Designing a minibinder against a DUF4259 domain-containing protein

The binder covers a stretch of this target, a DUF4259 domain-containing protein, that spans helices, strands and loops and mixes acidic and basic side chains with exposed aromatic ones. All structures and binding changes here are computed predictions, not measurements.

Target sequence: MSEREWQALTQSEEAFMVNSYEIDILAGVWGDLDDADQSRPVKELAGILLTLIDRGWIEVRRVAPWTSPSGEEGFQLGELVPRDQLRAVLEDASNWEYPHDNWIGAVTLAETEAGKEITRRSPEEMAE

Starting binder, 85 residues: MTITEYSAEYLELLKKNKVPEEDYNAAKSIHDKMVALKGSKDPKDKKEMWNLIMEMRKLRKKLRRKYRVTVDKDPFKFDLEYLPN

Folding the sequences together gives this model.
């Protein structure tokens, strides 16, 4: 089941799944795409990503601020982007650009439990 | 868990899954550099630590595709501790 679904992924779908598991902002996702996918309009990439989201394998969140107990400023995974906003967010090319020092609110992929099960090798598959 | 504890756990997982020595050593090299910089207040060291975190993330993405090896922890929260302002 999960291995069959993993093997059916296109290269672009695989990149999106890996970047949801390793949790990265869209700029990092973009950098992980091959040349053909980097030549695609953002609208097409968003469409592919939305199919994986609608299967329940990926969710999208924004980077949120975090302050450590010692007072250092940092970032953490923040609010879920609701489905009714996702197309507009993912089709906005500025969300795919490296944010430099503007990381708060950056759009990031995150894993779901179902997506995690797709990307893992089963114990049976690992023995091969 | 701290970022260096996460990378140490990841190294143990790579060893347990018998990932080829070349790929294990690549991850260990990054990990050892991160350990050397941990706790430094020097802005240059913090910037280098961030670069190493990004290199490790890139390597984990590559190894994830190749071997599908993973740590069952959320790594994103720890990486943010070193994000430059």
């Amino acid at each position: 089941m999960s291995e069959r679904e993993w093997q059916a992924l296109t290269q672009s779908e695989e990149a999106f799944m890996v970047n949801s598991y390793e949790i990265d902002i869209l700029a990092g996702v973009w950098g992980d795409l091959d040349d053909a996918d980097q030549s695609r309009p953002v609208k097409e990439l968003a469409g592919i990503l939305l199919t994986l989201i609608d299967r329940g394998w990926i969710e999208v969140r924004r980077v949120a601020p975090w302050t450590s107990p010692s007072g250092e400023e940092g970032f953490q995974l923040g609010e879920l982007v609701p489905r009714d906003q996702l197309r507009a967010v993912l089709e906005d090319a500025s969300n795919w650009e490296y944010p430099h020092d503007n990381w708060i609110g950056a759009v990031t992929l995150a894993e779901t439990e179902a997506g995690k099960e797709i990307t893992r090798r089963s114990p049976e598959e690992m023995a091969e | 868990m701290t970022i260096t504890e996460y990378s140490a756990e990841y190294l143990e997982l790579l060893k347990k899954n018998k990932v080829p020595e070349e790929d294990y050593n690549a991850a260990k090299s990054i990990h050892d550099k991160m350990v050397a910089l941990k706790g430094s207040k020097d802005p240059k060291d913090k910037k280098e630590m961030w670069n190493l975190i990004m290199e490790m993330r890139k390597l984990r993405k590559k190894l994830r595709r190749k071997y599908r090896v993973t740590v069952d922890k959320d790594p994103f929260k720890f990486d943010l501790e070193y994000l430059p302002n």

Each trial makes substitutions in the parent, the best binder so far.

Does R64I+E81R+P84K improve predicted binding? Yes, and this becomes the parent. In the binder's third helix, Ile64 gives up arginine's hydrogen bonds to target Thr119 and rests against target Val18 and Glu22. In the fourth helix, two positions that had no steady contact join in: Arg81 lies against target Trp66, and Lys84 against target Glu73, Gly74 and Phe75. The broader coverage may help, but the pose also shifts, and no substitution can be credited alone.

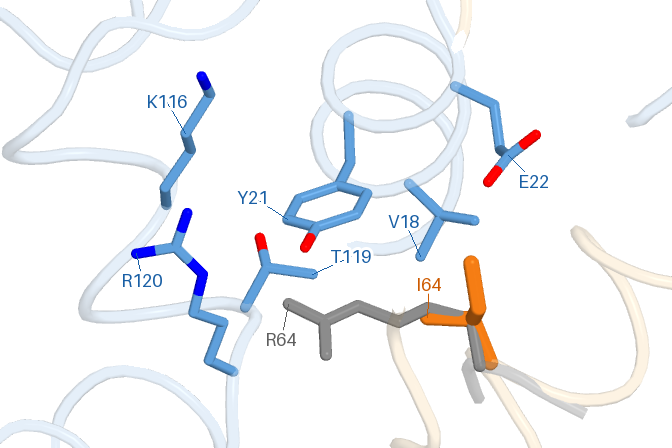
R64I beside target Val18, Tyr21, Glu22 and Thr119, with the old side chain gray, the new one orange and target residues blue. Dashes in these pictures mark polar contacts in a single prediction; the text goes by what most predictions agree on, which may be fewer bonds.

Is N85A bad news for predicted binding? No, it is neither good nor bad, and the parent stays. The binder's last residue trades packing against target Glu73 for a hydrogen bond between their backbones, which needs no particular side chain.

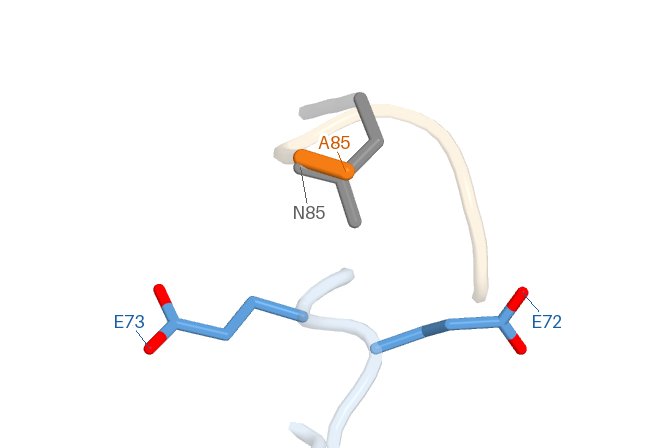
N85A near target Glu72 and Glu73.

How does D72Y+P75M compare with the parent? It probably matches it and is not kept. In the binder's loop after the third helix, Tyr72 replaces a salt bridge to target Arg120 with packing along target Lys116 and Arg120 through Pro123, plus hydrogen bonds. Met75 loses proline's contact with target Glu22 and Ile23. Gains and losses may cancel.

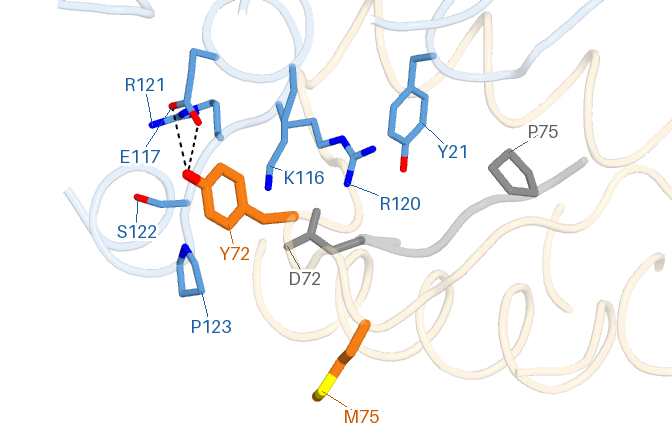
D72Y+P75M with target Lys116, Glu117 and Arg120 through Pro123.

Does R60K+R68I strengthen predicted binding? No, it makes it far worse. In the parent, binder Arg60 pairs with target Glu22. Binder Arg68, just past the third helix, pairs with target Glu3, lies against Trp6 and Arg121, and hydrogen-bonds to the backbone of Ile118, Thr119 and Arg120. Isoleucine cannot supply those polar side-chain bonds, but the variant has no reliable placement from which to read contacts.

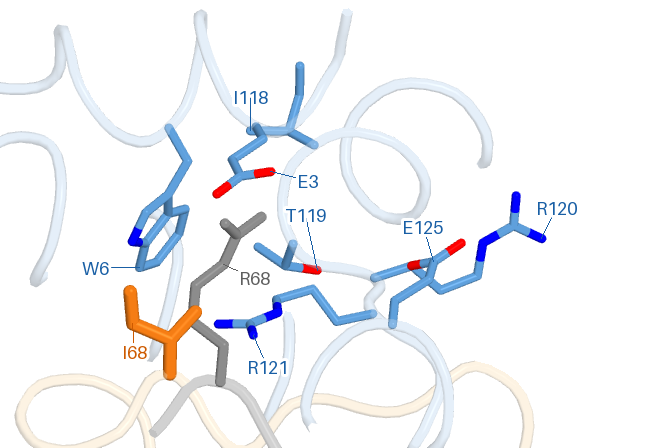
R68I with target Glu3, Trp6 and Ile118 through Arg121.

Is Y67S+R68K bad news for predicted binding? Yes, very bad. Binder Tyr67 only grazed target Arg121, and serine makes no lasting contact. Lys68 keeps the positive charge but leaves arginine's site to pair with target Glu125, and the pose moves. Charge alone seems unable to replace arginine's flat, branched hydrogen-bonding tip.

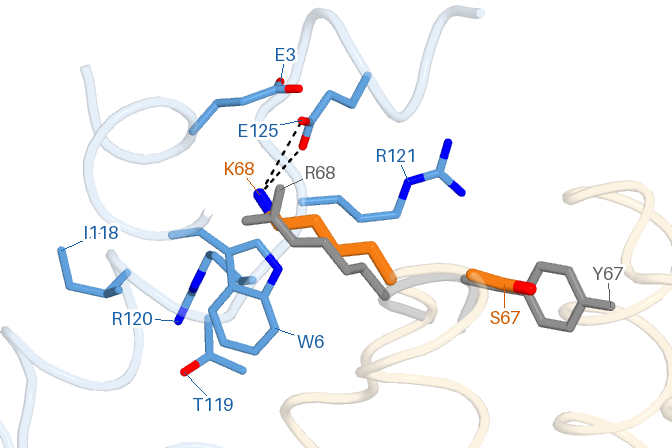
Y67S+R68K with target Glu3, Trp6, Arg121 and Glu125.

How does K61H+T70F+N85R fare against the parent? It probably falls far short. In the binder's third helix, His61 loses lysine's salt bridge to target Asp24 and hydrogen bond to Asn19, bonding instead to Glu22 and Asp32. Binder Phe70 extends threonine's contact with target Tyr21 to Thr119 and Arg120, while binder Arg85 leaves target Glu73. The lost charge pair may matter, though the pose changes too.

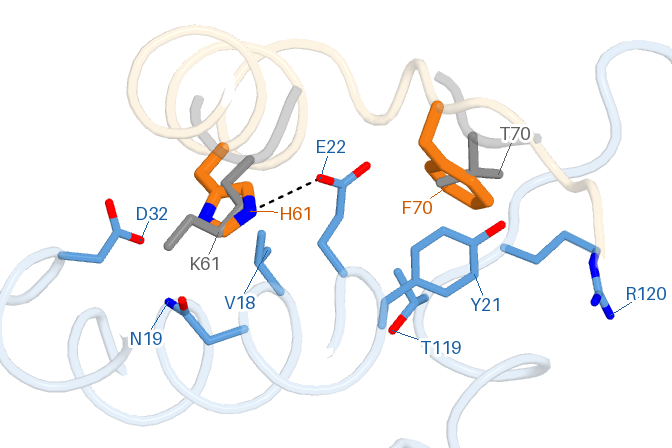
K61H+T70F with target Asn19, Tyr21, Glu22, Asp32 and Thr119.

Does R65Q+R68K+V71A improve predicted binding? No, it makes it much worse. Binder Gln65 loses arginine's salt bridge to target Glu14 and hydrogen bond to Gln11. Binder Lys68 pairs with target Glu14 but drops Glu3 and the backbone bonds. Binder Ala71 preserves valine's backbone bond to target Tyr21, so the two lost arginines are the likelier causes.

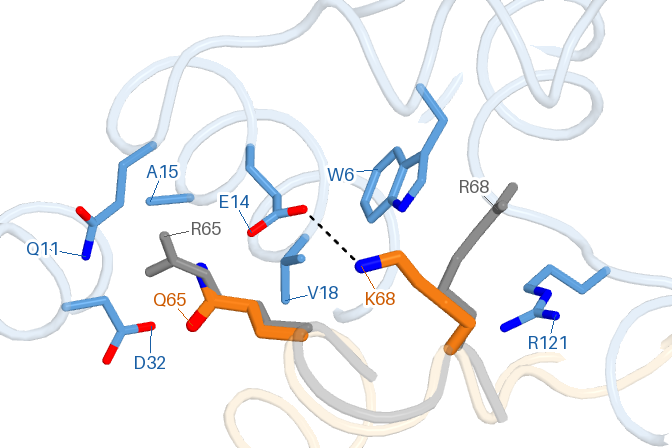
R65Q+R68K with target Trp6, Gln11, Glu14 and Arg121.

Is R60F+R68K bad news for predicted binding? Yes, the drop is large. Binder Phe60 has no charge to pair with target Glu22, and the binder again lacks Arg68. The variant's position is too uncertain to assign contacts. Every replacement of Arg68 has fared badly, although always alongside other substitutions.

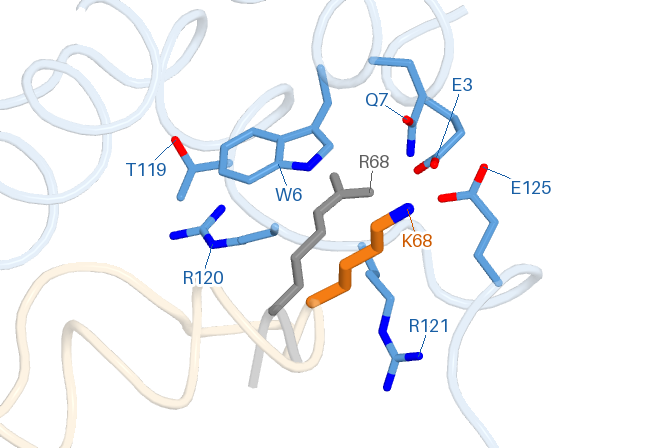
R68K laid onto the parent's pose, with target Glu3, Trp6, Thr119 and Arg120.

How does F76Y+N85Y compare with the parent? It probably underperforms it. Phe76, in the binder's loop, lies against target Ile23, Phe75, Gln76 and Leu77, whereas tyrosine retains only Ile23. Its hydroxyl may suit this largely nonpolar patch poorly. Binder Tyr85 also loses touch with target Glu73.

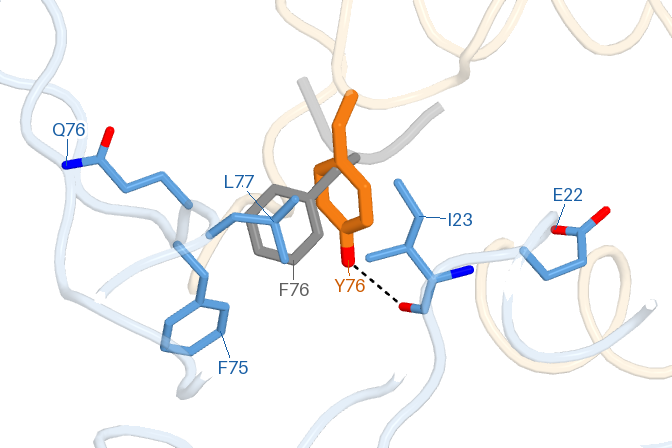
F76Y with target Ile23, Phe75, Gln76 and Leu77.

Does K73F improve predicted binding? Yes, and it is carried into the parent. Neither lysine nor phenylalanine steadily touches the target from this binder loop position. Binder Thr70 gains packing against target Arg120, so the loop may settle differently, but the contacts do not really explain the gain.

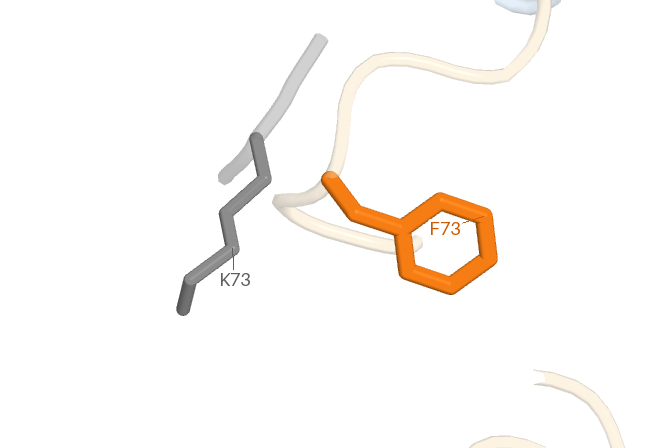
K73F, with no target residue close enough to draw.

Is R57A+F76V bad news for predicted binding? Yes, markedly so. Arg57, in the binder's third helix, hydrogen-bonds to the backbone of target Glu22 and Ile23 and pairs with Asp24; alanine does none of this. Binder Val76 loses target Ile23 and only brushes Gln76 and Leu77. Both side chains are probably too short for their sites.

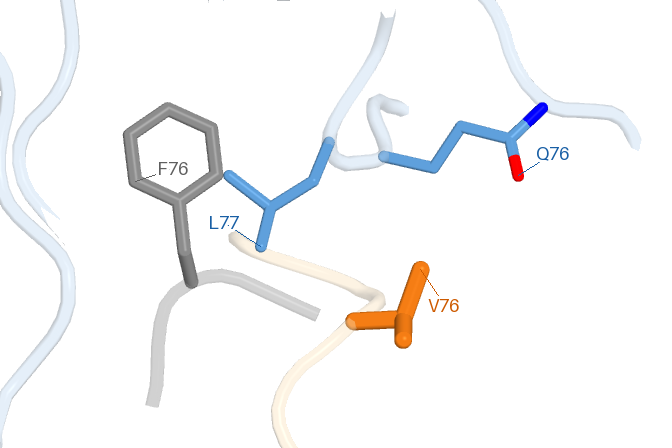
F76V near target Gln76 and Leu77, with the old binder laid onto the new pose.

How does V69Y fare against the parent? It probably underperforms it. Valine in this binder loop position has no steady contact, while tyrosine reaches target Met126. Meanwhile binder Arg65 loses its hydrogen bonds to target Gln11 and pairs with Asp32. The new contact may not repay the rearrangement, though the cause is unclear.

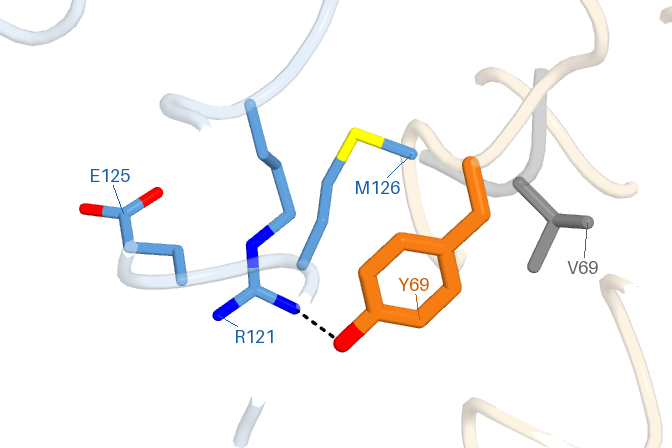
V69Y with target Arg121, Glu125 and Met126.

Does F76R strengthen predicted binding? No, it makes it far worse. Binder Arg76 abandons the ring's contacts with target Ile23, Gln76 and Leu77. The pose shifts, and binder Arg57 loses its bonds to the target backbone. This lone substitution suggests that a charged side chain cannot stand in for phenylalanine on this patch.

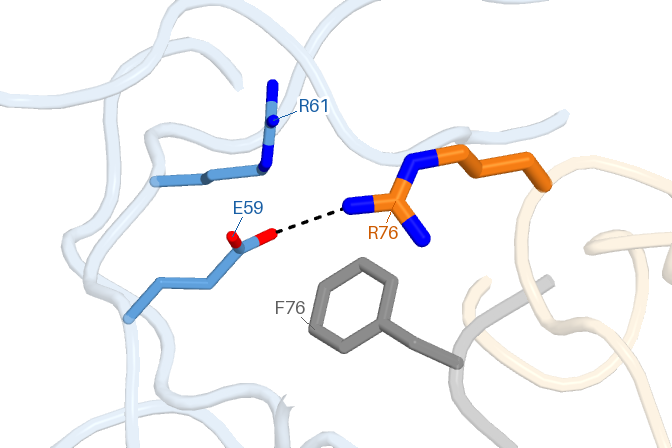
F76R near target Glu59 and Arg61, with the old binder laid onto the new pose.

Is V69Y+P75E bad news for predicted binding? No, it is good news, and the pair joins the parent. The pose changes, and binder Tyr69 now hydrogen-bonds to target Glu3 and Gln7 and lies against Arg121, using both hydroxyl and ring. Binder Glu75 has no steady contact, and proline had only a faint one. Since V69Y alone ranked lower, replacing the rigid proline may let the loop place tyrosine better. P75E is not tested alone.

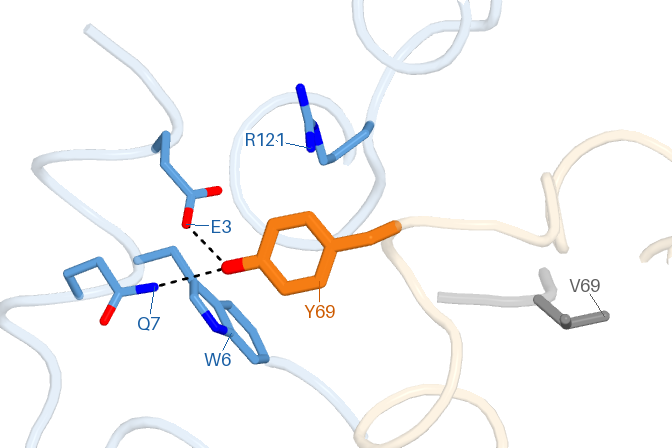
V69Y with target Glu3, Trp6, Gln7 and Arg121, the old binder laid onto the new pose.

How does R57E+L83F compare with the parent? It probably falls far below it. Binder Glu57 loses arginine's backbone bonds and puts a negative charge beside target Asp24, its former salt-bridge partner. Phe83, in the binder's fourth helix, keeps leucine's contacts with target Phe75 and Trp103, so the charge reversal is the likelier cause.

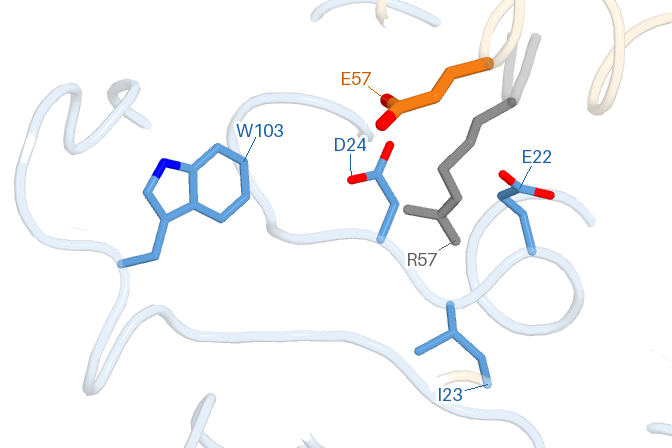
R57E with target Glu22, Ile23, Asp24 and Trp103.

Does F73L improve predicted binding? No, it makes it worse. In the current parent, binder Phe73 rests against target Tyr21. Leucine exchanges that packing for a backbone hydrogen bond, which suggests that ring against ring is more useful here.

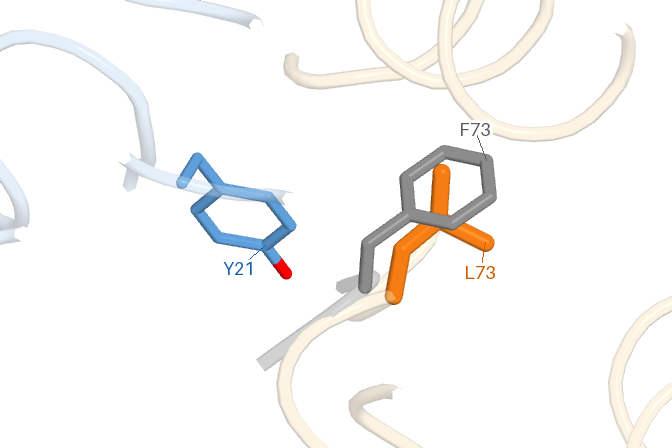
F73L beside target Tyr21.

Is R60H+V71Y bad news for predicted binding? Yes. Binder His60 still touches target Glu22 but, being shorter and mostly uncharged, forms no salt bridge. Binder Tyr71 skims target Met126 just as valine did, apparently offering nothing in return.

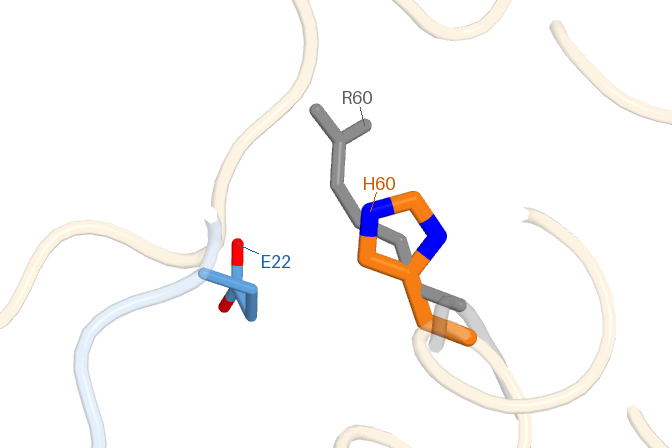
R60H beside target Glu22.

How does F73W+D74S+F78L fare against the parent? It probably underperforms it. Binder Trp73 stays against target Tyr21, and binder Leu78 gains packing on target Tyr21, Glu22 and Ile23. Binder Ser74, however, loses aspartate's salt bridges to target Lys116 and Arg120 and its backbone bond to Tyr21, a plausible source of the decline.

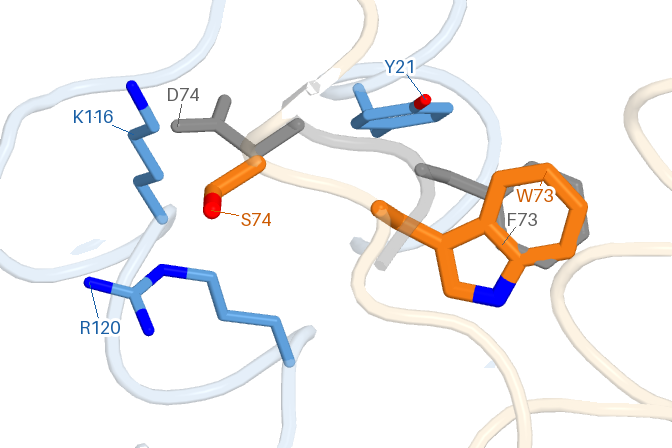
F73W+D74S with target Tyr21, Lys116 and Arg120.

Does K84N improve predicted binding? No, it is roughly neutral, and the parent stays. Binder Asn84 keeps contact with target Gly74 but loses Glu73 and Phe75, so lysine's extra reach seems dispensable.

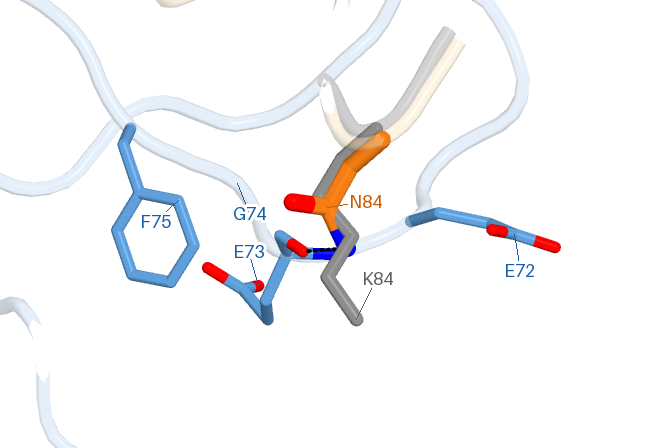
K84N with target Glu73, Gly74 and Phe75.

The best design overall carries R64I+V69Y+K73F+P75E+E81R+P84K. It is predicted to bind far better than the starting binder, and its modelled interface is confident.

Final binder: MTITEYSAEYLELLKKNKVPEEDYNAAKSIHDKMVALKGSKDPKDKKEMWNLIMEMRKLRKKLIRKYRYTVDFDEFKFDLRYLKN

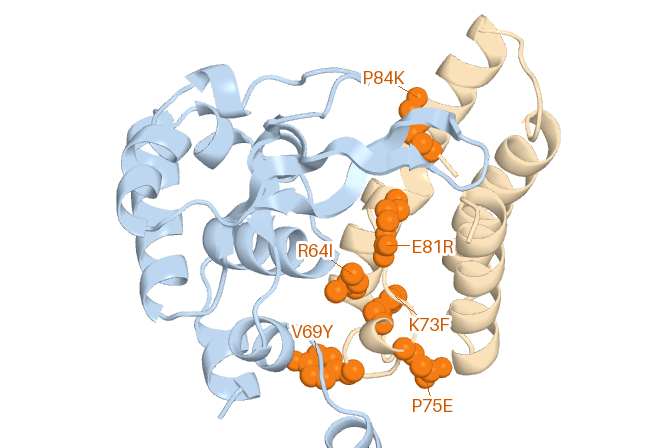
The final complex, with the target pale blue, the binder pale orange and side chains that differ from the start as orange spheres.

On this target, the predictions favor long, positive side chains along the binder's third helix: Arg57, Arg60, Lys61 and Arg65, facing target Glu14, Glu22, Asp24 and Asp32. They also favor binder Arg68, which joins target Glu3 to the backbone around Thr119, and acidic binder Asp74 facing target Lys116 and Arg120. Most of this evidence comes from combined substitutions.

In the binder's loop, they favor Phe73 against target Tyr21, and Tyr69 toward target Glu3 and Gln7 when accompanied by Glu75. Phe76 is worth keeping, although its contacts come from earlier poses. Nonpolar binder residues Trp50, Met54, Leu80 and Leu83 cover target Trp103, with Ile64 near target Tyr21 and Arg81 near target Trp66. Binder positions 84 and 85 tolerate the smaller residues tried singly. The predictions argue against shortening the binder's basic side chains at the target's acidic patch, placing an acid at 57, using lysine at 68 or putting a positive charge at 76.